The target is an FLZ-type domain-containing protein from metagenomes, possibly a single domain of it.

Target sequence: MDIPMTKTTEIPVHCWHCGEQFYIEIANVTAGKLFCSDKCREDNLKDEIKIEKERREKEYSNEKTNHPN

Starting nanobody, numbered sequentially rather than by an antibody scheme: EVQLLESGGGLVQPGGSLRLSCAASGRTDSILRTGWFRQAPGKGREFVATIKVVGGNTYYGDSVKGRFTISRDNSKNTAYLQMNSLRAEDTAVYYCAAINEYRYLFVRSEYYDYWGQGTQVTVSS

Computed backbone of the complex, before any changes:
Amino acid sequence: MDIPMTKTTEIPVHCWHCGEQFYIEIANVTAGKLFCSDKCREDNLKDEIKIEKERREKEYSNEKTNHPN
Amino acid sequence: EVQLLESGGGLVQPGGSLRLSCAASGRTDSILRTGWFRQAPGKGREFVATIKVVGGNTYYGDSVKGRFTISRDNSKNTAYLQMNSLRAEDTAVYYCAAINEYRYLFVRSEYYDYWGQGTQVTVSS
């Protein structure tokens, strides 16, 4: 009995970065972020690095202003 | 744990506007994505809009694209839904929701971890 794998092995998912729907084989679904393209993956990483740098700068500035005595 | 509190619902005439707010409290640093869903009487919960916390990228349901705008003020841990050009079919209870884990089906309500109580929006003459 042959099961038509191409009809049941892909599912629609949404790109974590841009939100657009794309299809991925069920076997390739992993925990974590899925991206429709290398560009979206790279742009998301740039955003994450930028936010982490801003968080560290805010944390450093708070230590200067909130330092006891 | 995260608590979400919606506000801003009400009665409005067709063509009018409303702005909904969703204030988050508790472990808000765990929120990765905020979304809005709506449920009209006798219907299932419909995806409206979602916003990614890091970067602020947005995605909209087809029925509201071009009329609704989701935004977020990260310093206040508050998401907003600006609803313009309202129509009778926009009448629903609007729910704010949040995801604290990565999900690939974030247009589906069952993948959101935290939910507000809902706020009624009624578009009527």

Every structure and outcome here is a prediction, and nothing rests on measured binding.

## Design 1: positions 32, 104 and 106

The starting nanobody receives Leu32Val in CDR1 and Tyr104Ser and Phe106Pro in CDR3. Predicted affinity decreases sharply.

Originally, Leu32 rests against target Trp16, and Phe106 covers target His14, Cys15, Trp16 and Gly19. Tyr104 lies against target Val13, Val29 and Leu34 while hydrogen bonding to His14, backbone to backbone. The variant has no reliable pose. Losing the aromatic rings plausibly strips away buried surface, but the replacements cannot be judged separately. The starting sequence remains the working design, the best so far.

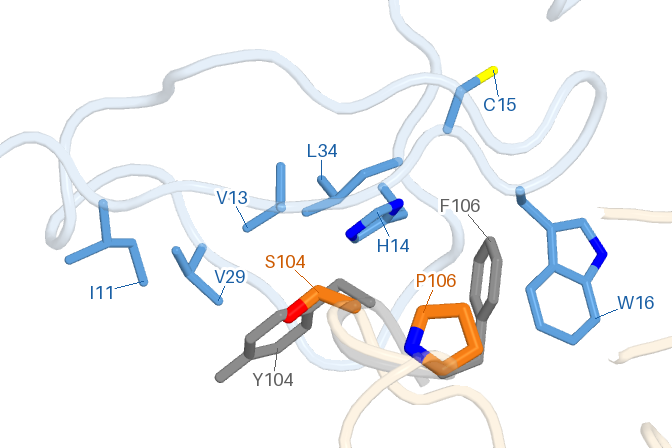
Tyr104Ser and Phe106Pro near target Val13, His14, Trp16 and Leu34, with old side chains gray, new ones orange and target residues blue. Here and below, any dashes link polar atoms that lie close in one sampled model; the text counts only contacts that most of the models share.

## Design 2: position 32

With Leu32Gly alone in CDR1, predicted affinity decreases steeply.

Glycine has no side chain to lay against target Trp16, and the complex can no longer be placed with confidence. It also loosens the backbone, so lost packing and a floppier loop are both possible causes. Leu32 stays.

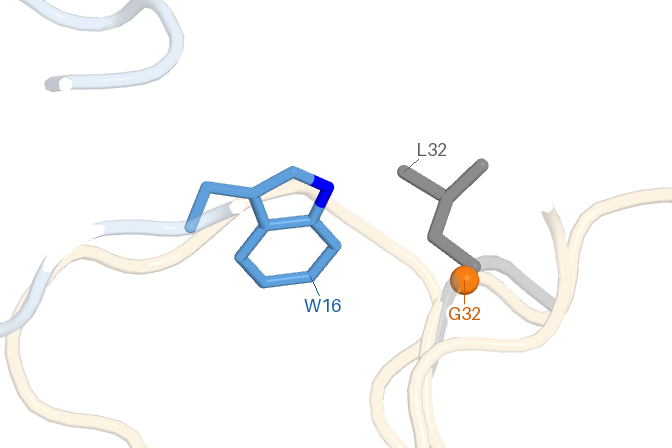
Leu32Gly beside target Trp16.

## Design 3: positions 101 and 106

Glu101Tyr and Phe106Asn, both in CDR3, together bring a large decrease in predicted affinity.

Glu101 only grazes target Trp16, whereas Phe106 spreads over the target from His14 to Trp16 and onto Gly19. No dependable pose emerges. A small polar amide seems a poor substitute for that ring, though the new tyrosine may also be responsible. Neither is kept.

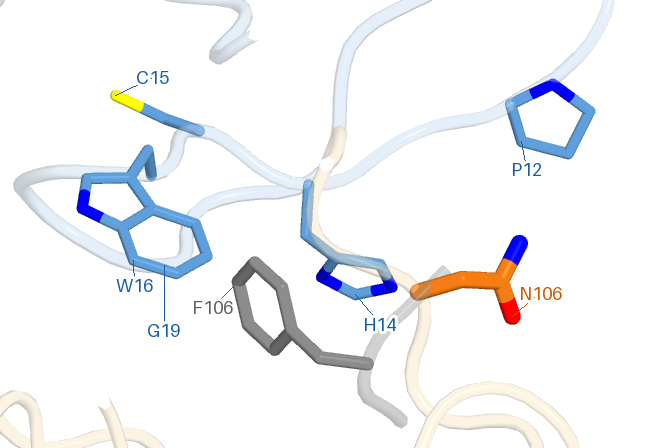
Phe106Asn with target His14, Cys15, Trp16 and Gly19.

## Design 4: position 33

The replacement is Arg33Ile in CDR1, and predicted affinity decreases greatly.

Arg33 both packs against target Trp16 and hydrogen bonds to its backbone. Isoleucine is shorter and its side chain cannot donate a hydrogen bond, which may explain why the variant finds no convincing pose. The arginine is retained.

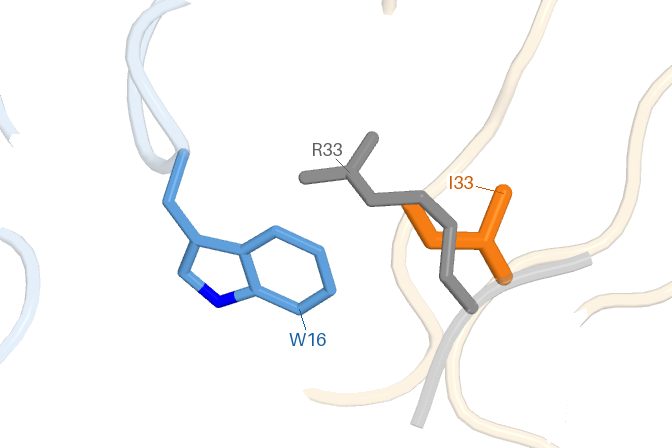
Arg33Ile next to target Trp16.

## Design 5: position 57

Asn57Leu in CDR2 decreases predicted affinity.

Asn57 sits against target His17. Leucine is similar in size but entirely nonpolar, and with it the binding arrangement becomes uncertain. This spot may prefer a polar group, so Asn57 remains.

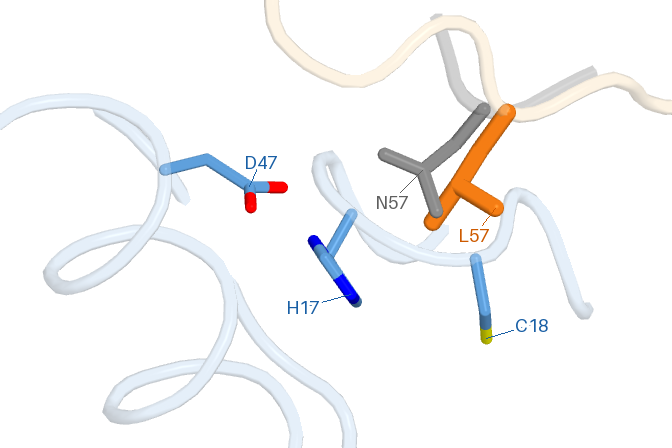
Asn57Leu near target His17, Cys18 and Asp47.

## Design 6: position 59

When CDR2 takes Tyr59Val, predicted affinity decreases.

The tyrosine ring spans target His14, Gly19 and Glu20, while valine reaches only Gly19. The position probably needs a long, broad side chain to cover this surface. The working design keeps its tyrosine.

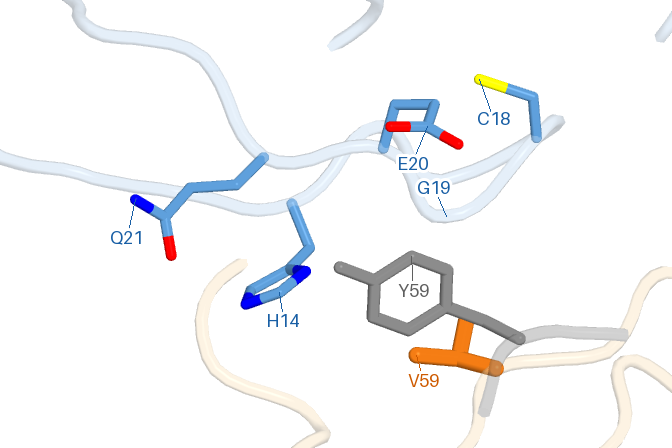
Tyr59Val with target His14, Gly19 and Glu20.

## Design 7: position 54

With Val54Ala in CDR2, predicted affinity increases.

Valine lies against Asp47, Glu48 and Ile51 of a target helix, and alanine keeps the acidic pair but lets go of Ile51. Elsewhere, binder Asp29 now packs against target Arg55, forming a salt bridge and a backbone hydrogen bond with it. The smaller side chain may let the nanobody settle more favorably against the helix, so that the benefit appears in another loop. Ala54 enters the working design.

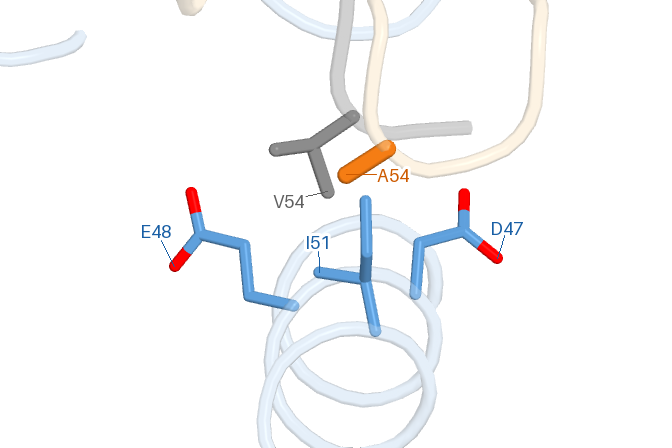
Val54Ala facing target Asp47, Glu48 and Ile51.

## Design 8: positions 52, 53 and 104

Lys52Trp and Val53Gln in CDR2 accompany Tyr104Arg in CDR3. The decrease in predicted affinity is large.

In the working design, Lys52 lies against target Trp16 and His17, hydrogen bonds to Asn44 and forms a salt bridge with Asp47. Val53 merely brushes target Ile51 and Arg55, while Tyr104 covers the nonpolar patch of target Val13, Val29 and Leu34. No trustworthy pose remains. Removing a paired charge and putting another on a hydrophobic patch could each be costly. All three replacements are dropped.

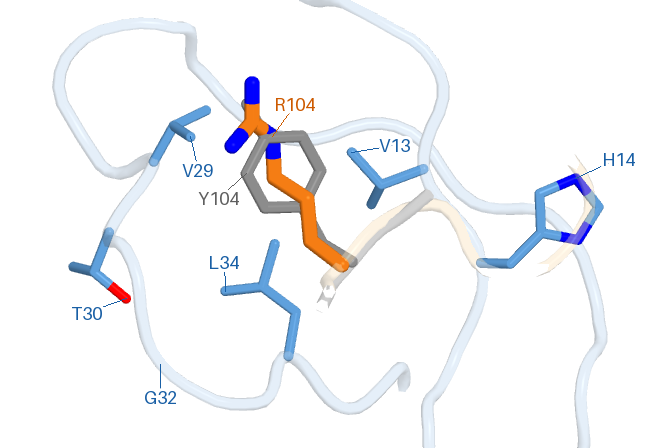
Tyr104Arg among target Val13, His14, Val29 and Leu34.

## Design 9: position 52

Predicted affinity decreases sharply with Lys52Glu in CDR2.

The replacement puts a negative charge where lysine pairs with target Asp47 and bonds to Asn44. The variant yields no reliable complex, but repulsion and a lost salt bridge are likely causes. Tryptophan in Design 8 also lacks the positive charge. Lys52 stays.

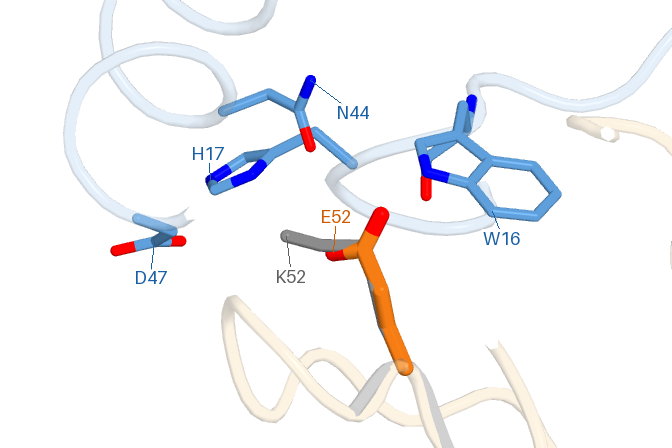
Lys52Glu, laid onto the earlier design's pose, with target Trp16, His17, Asn44 and Asp47.

## Design 10: positions 55 and 103

Combining Gly55Glu in CDR2 with Arg103Lys in CDR3 decreases predicted affinity by a wide margin.

Binder Gly55 only skims target Asp47, as Arg103 does target Trp16, yet the variant cannot be positioned confidently. Glutamate adds bulk and negative charge near an acidic surface, making it the likelier cause, although it is not tested alone. The working design is unchanged.

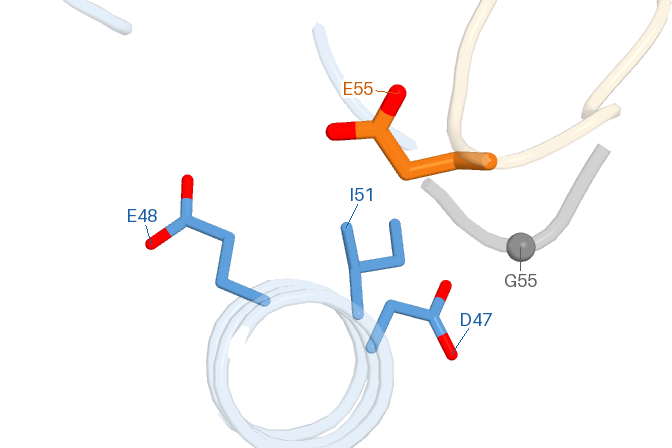
Gly55Glu near target Asp47, Glu48 and Ile51.

## Design 11: positions 54, 106 and 107

Ala54Arg in CDR2 joins Phe106Arg and Val107Thr in CDR3, and predicted affinity decreases steeply.

Beforehand, Ala54 meets target Asp47 and Glu48, Phe106 covers the stretch around target Cys15, and Val107 touches target His14. Afterward the pose is unresolved. Arginine might complement the acidic helix but may be too bulky there, and the other replacements make hydrophobic contacts polar. None is carried forward.

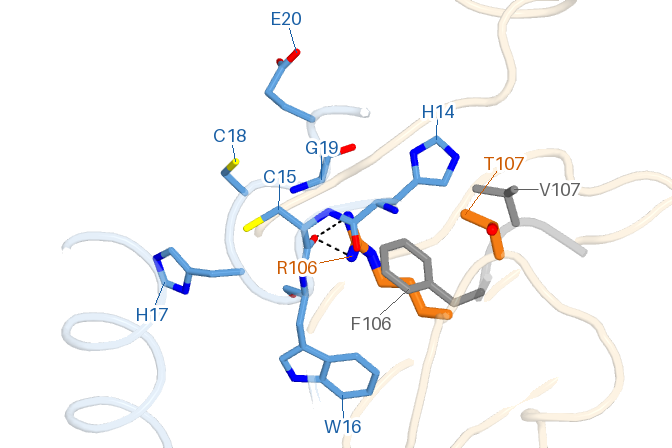
Phe106Arg and Val107Thr with target His14, Cys15, Trp16 and Gly19.

## Design 12: positions 57 and 103

Asn57Thr in CDR2 and Arg103His in CDR3 together increase predicted affinity.

Thr57 keeps the packing against target His17 and adds a hydrogen bond to its backbone. His103, like the arginine, scarcely reaches target Trp16, while binder Ala54 gains contact with target Ile51. The new bond is a plausible explanation and fits the decrease with nonpolar leucine, but the histidine may contribute too. Both join the working design.

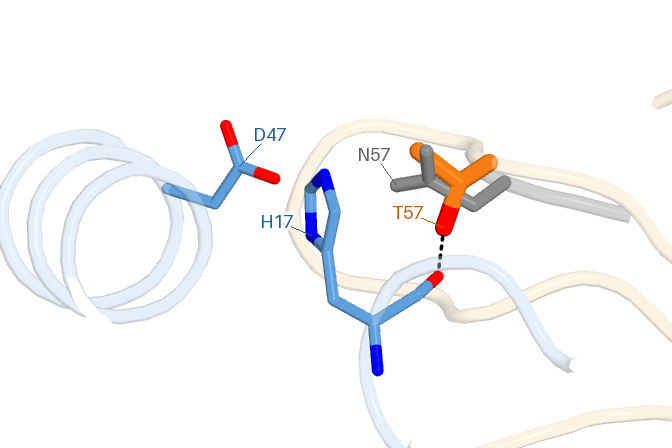
Asn57Thr beside target His17 and Asp47.

## Design 13: positions 54 and 102

For Ala54Ile in CDR2 with Tyr102Lys in CDR3, predicted affinity decreases greatly.

Isoleucine touches the same target residues as alanine: Asp47, Glu48 and Ile51. Lys102 keeps target Trp16, loses the tyrosine's contacts with target Gly32 and Lys33, and forms a salt bridge with Glu48. A new salt bridge is thus no guarantee of improvement. Crowding at 54 or the change at 102 could be responsible, and both are discarded.

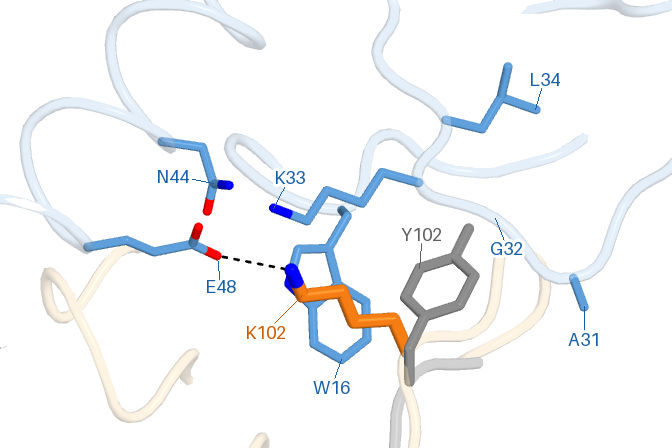
Tyr102Lys with target Trp16, Gly32, Lys33 and Glu48.

## Design 14: position 54

Ala54Val restores the original CDR2 residue, and predicted affinity decreases.

Both side chains meet target Asp47, Glu48 and Ile51, so the contacts do not explain the difference. Together with Design 7, the result suggests that space here is tight, which also fits the designs carrying arginine and isoleucine. Alanine is kept.

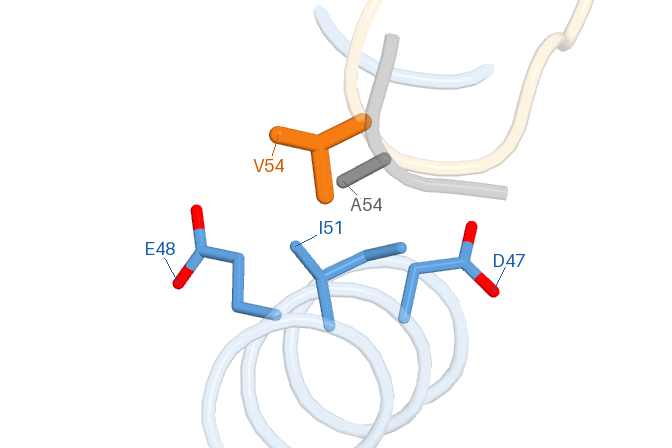
Ala54Val against target Asp47, Glu48 and Ile51.

## Design 15: positions 99 and 105

Two CDR3 replacements, Ile99Val and Leu105Val, give a decrease in predicted affinity.

Binder position 99 grazes target Trp16 either way. Leu105 by now only brushes target Pro12 and Val13, and valine makes no lasting contact. Such small differences explain little, though shorter side chains might support the loop less well. Neither is adopted.

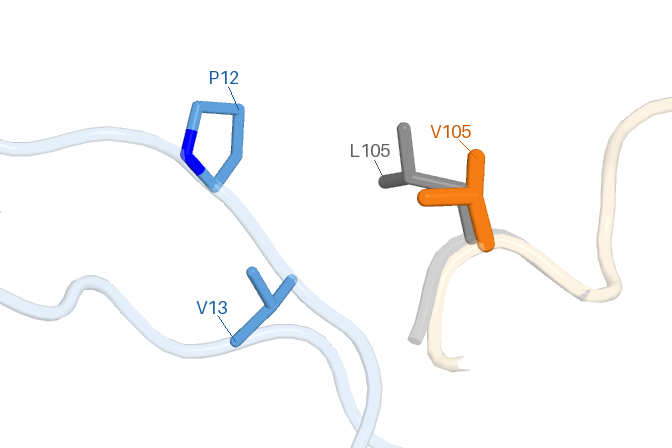
Leu105Val near target Pro12 and Val13.

## Design 16: positions 32, 102 and 107

Leu32Lys in CDR1 comes with Tyr102Pro and Val107Ile in CDR3. Predicted affinity increases.

Binder Lys32 packs against target Trp16 as leucine did, probably through the hydrocarbon stretch that glycine lacks and valine has little of. Pro102 keeps target Trp16 and Lys33 but gives up Gly32, and Ile107 keeps target His14. Proline may stiffen the loop, but these contacts show no clear source for the gain, and no replacement is isolated. All three are kept.

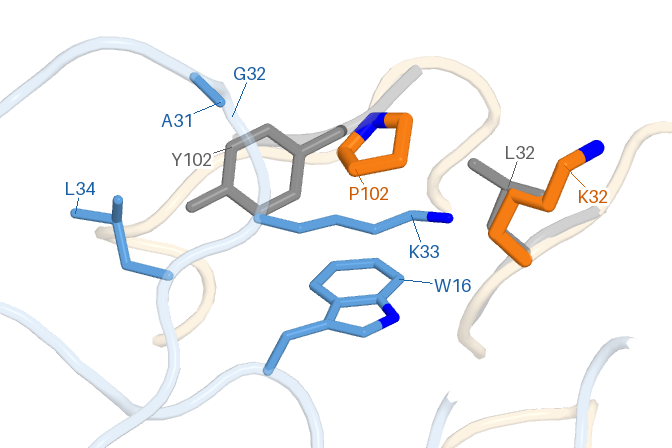
Tyr102Pro and Leu32Lys around target Trp16, Gly32 and Lys33.

## The resulting nanobody

Design 16 is the best overall, carrying Leu32Lys, Val54Ala, Asn57Thr, Tyr102Pro, Arg103His and Val107Ile. Its predicted affinity is far above that of the start, and its interface is modelled with confidence.

Final sequence: EVQLLESGGGLVQPGGSLRLSCAASGRTDSIKRTGWFRQAPGKGREFVATIKVAGGTTYYGDSVKGRFTISRDNSKNTAYLQMNSLRAEDTAVYYCAAINEPHYLFIRSEYYDYWGQGTQVTVSS

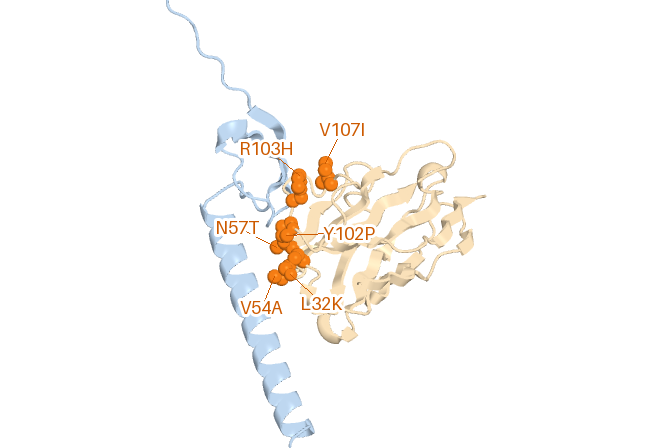
The final complex, with the target pale blue, the binder pale orange and side chains that differ from the start as orange spheres.

## What this target wants from a binder

The predictions favor surrounding target Trp16 with a long side chain at binder position 32, an arginine at 33 that bonds to the target backbone, and a ring at 106. Proline is accommodated alongside them at 102. Binder Tyr59 and a hydrophobic residue at 107 cover target His14, while Tyr104 fills the patch of target Val13, Val29 and Leu34 and makes backbone hydrogen bonds with target His14 and Gly32. The case for aromatics at 104 and 106 rests on combined replacements only.

Along the target helix, the predictions favor lysine at binder position 52 for target Asn44 and Asp47, and a small alanine at 54. Binder Asp29 pairs with target Arg55, despite lying near the like charge of target Glu59. Position 57 appears to suit a small polar residue that can bond to the backbone of target His17.

On the binder, they argue against negative charge at 52 and probably 55, extra bulk at 54, glycine at 32, nonpolar substitutes at 33 and 57, and shrinking the side chain at 59.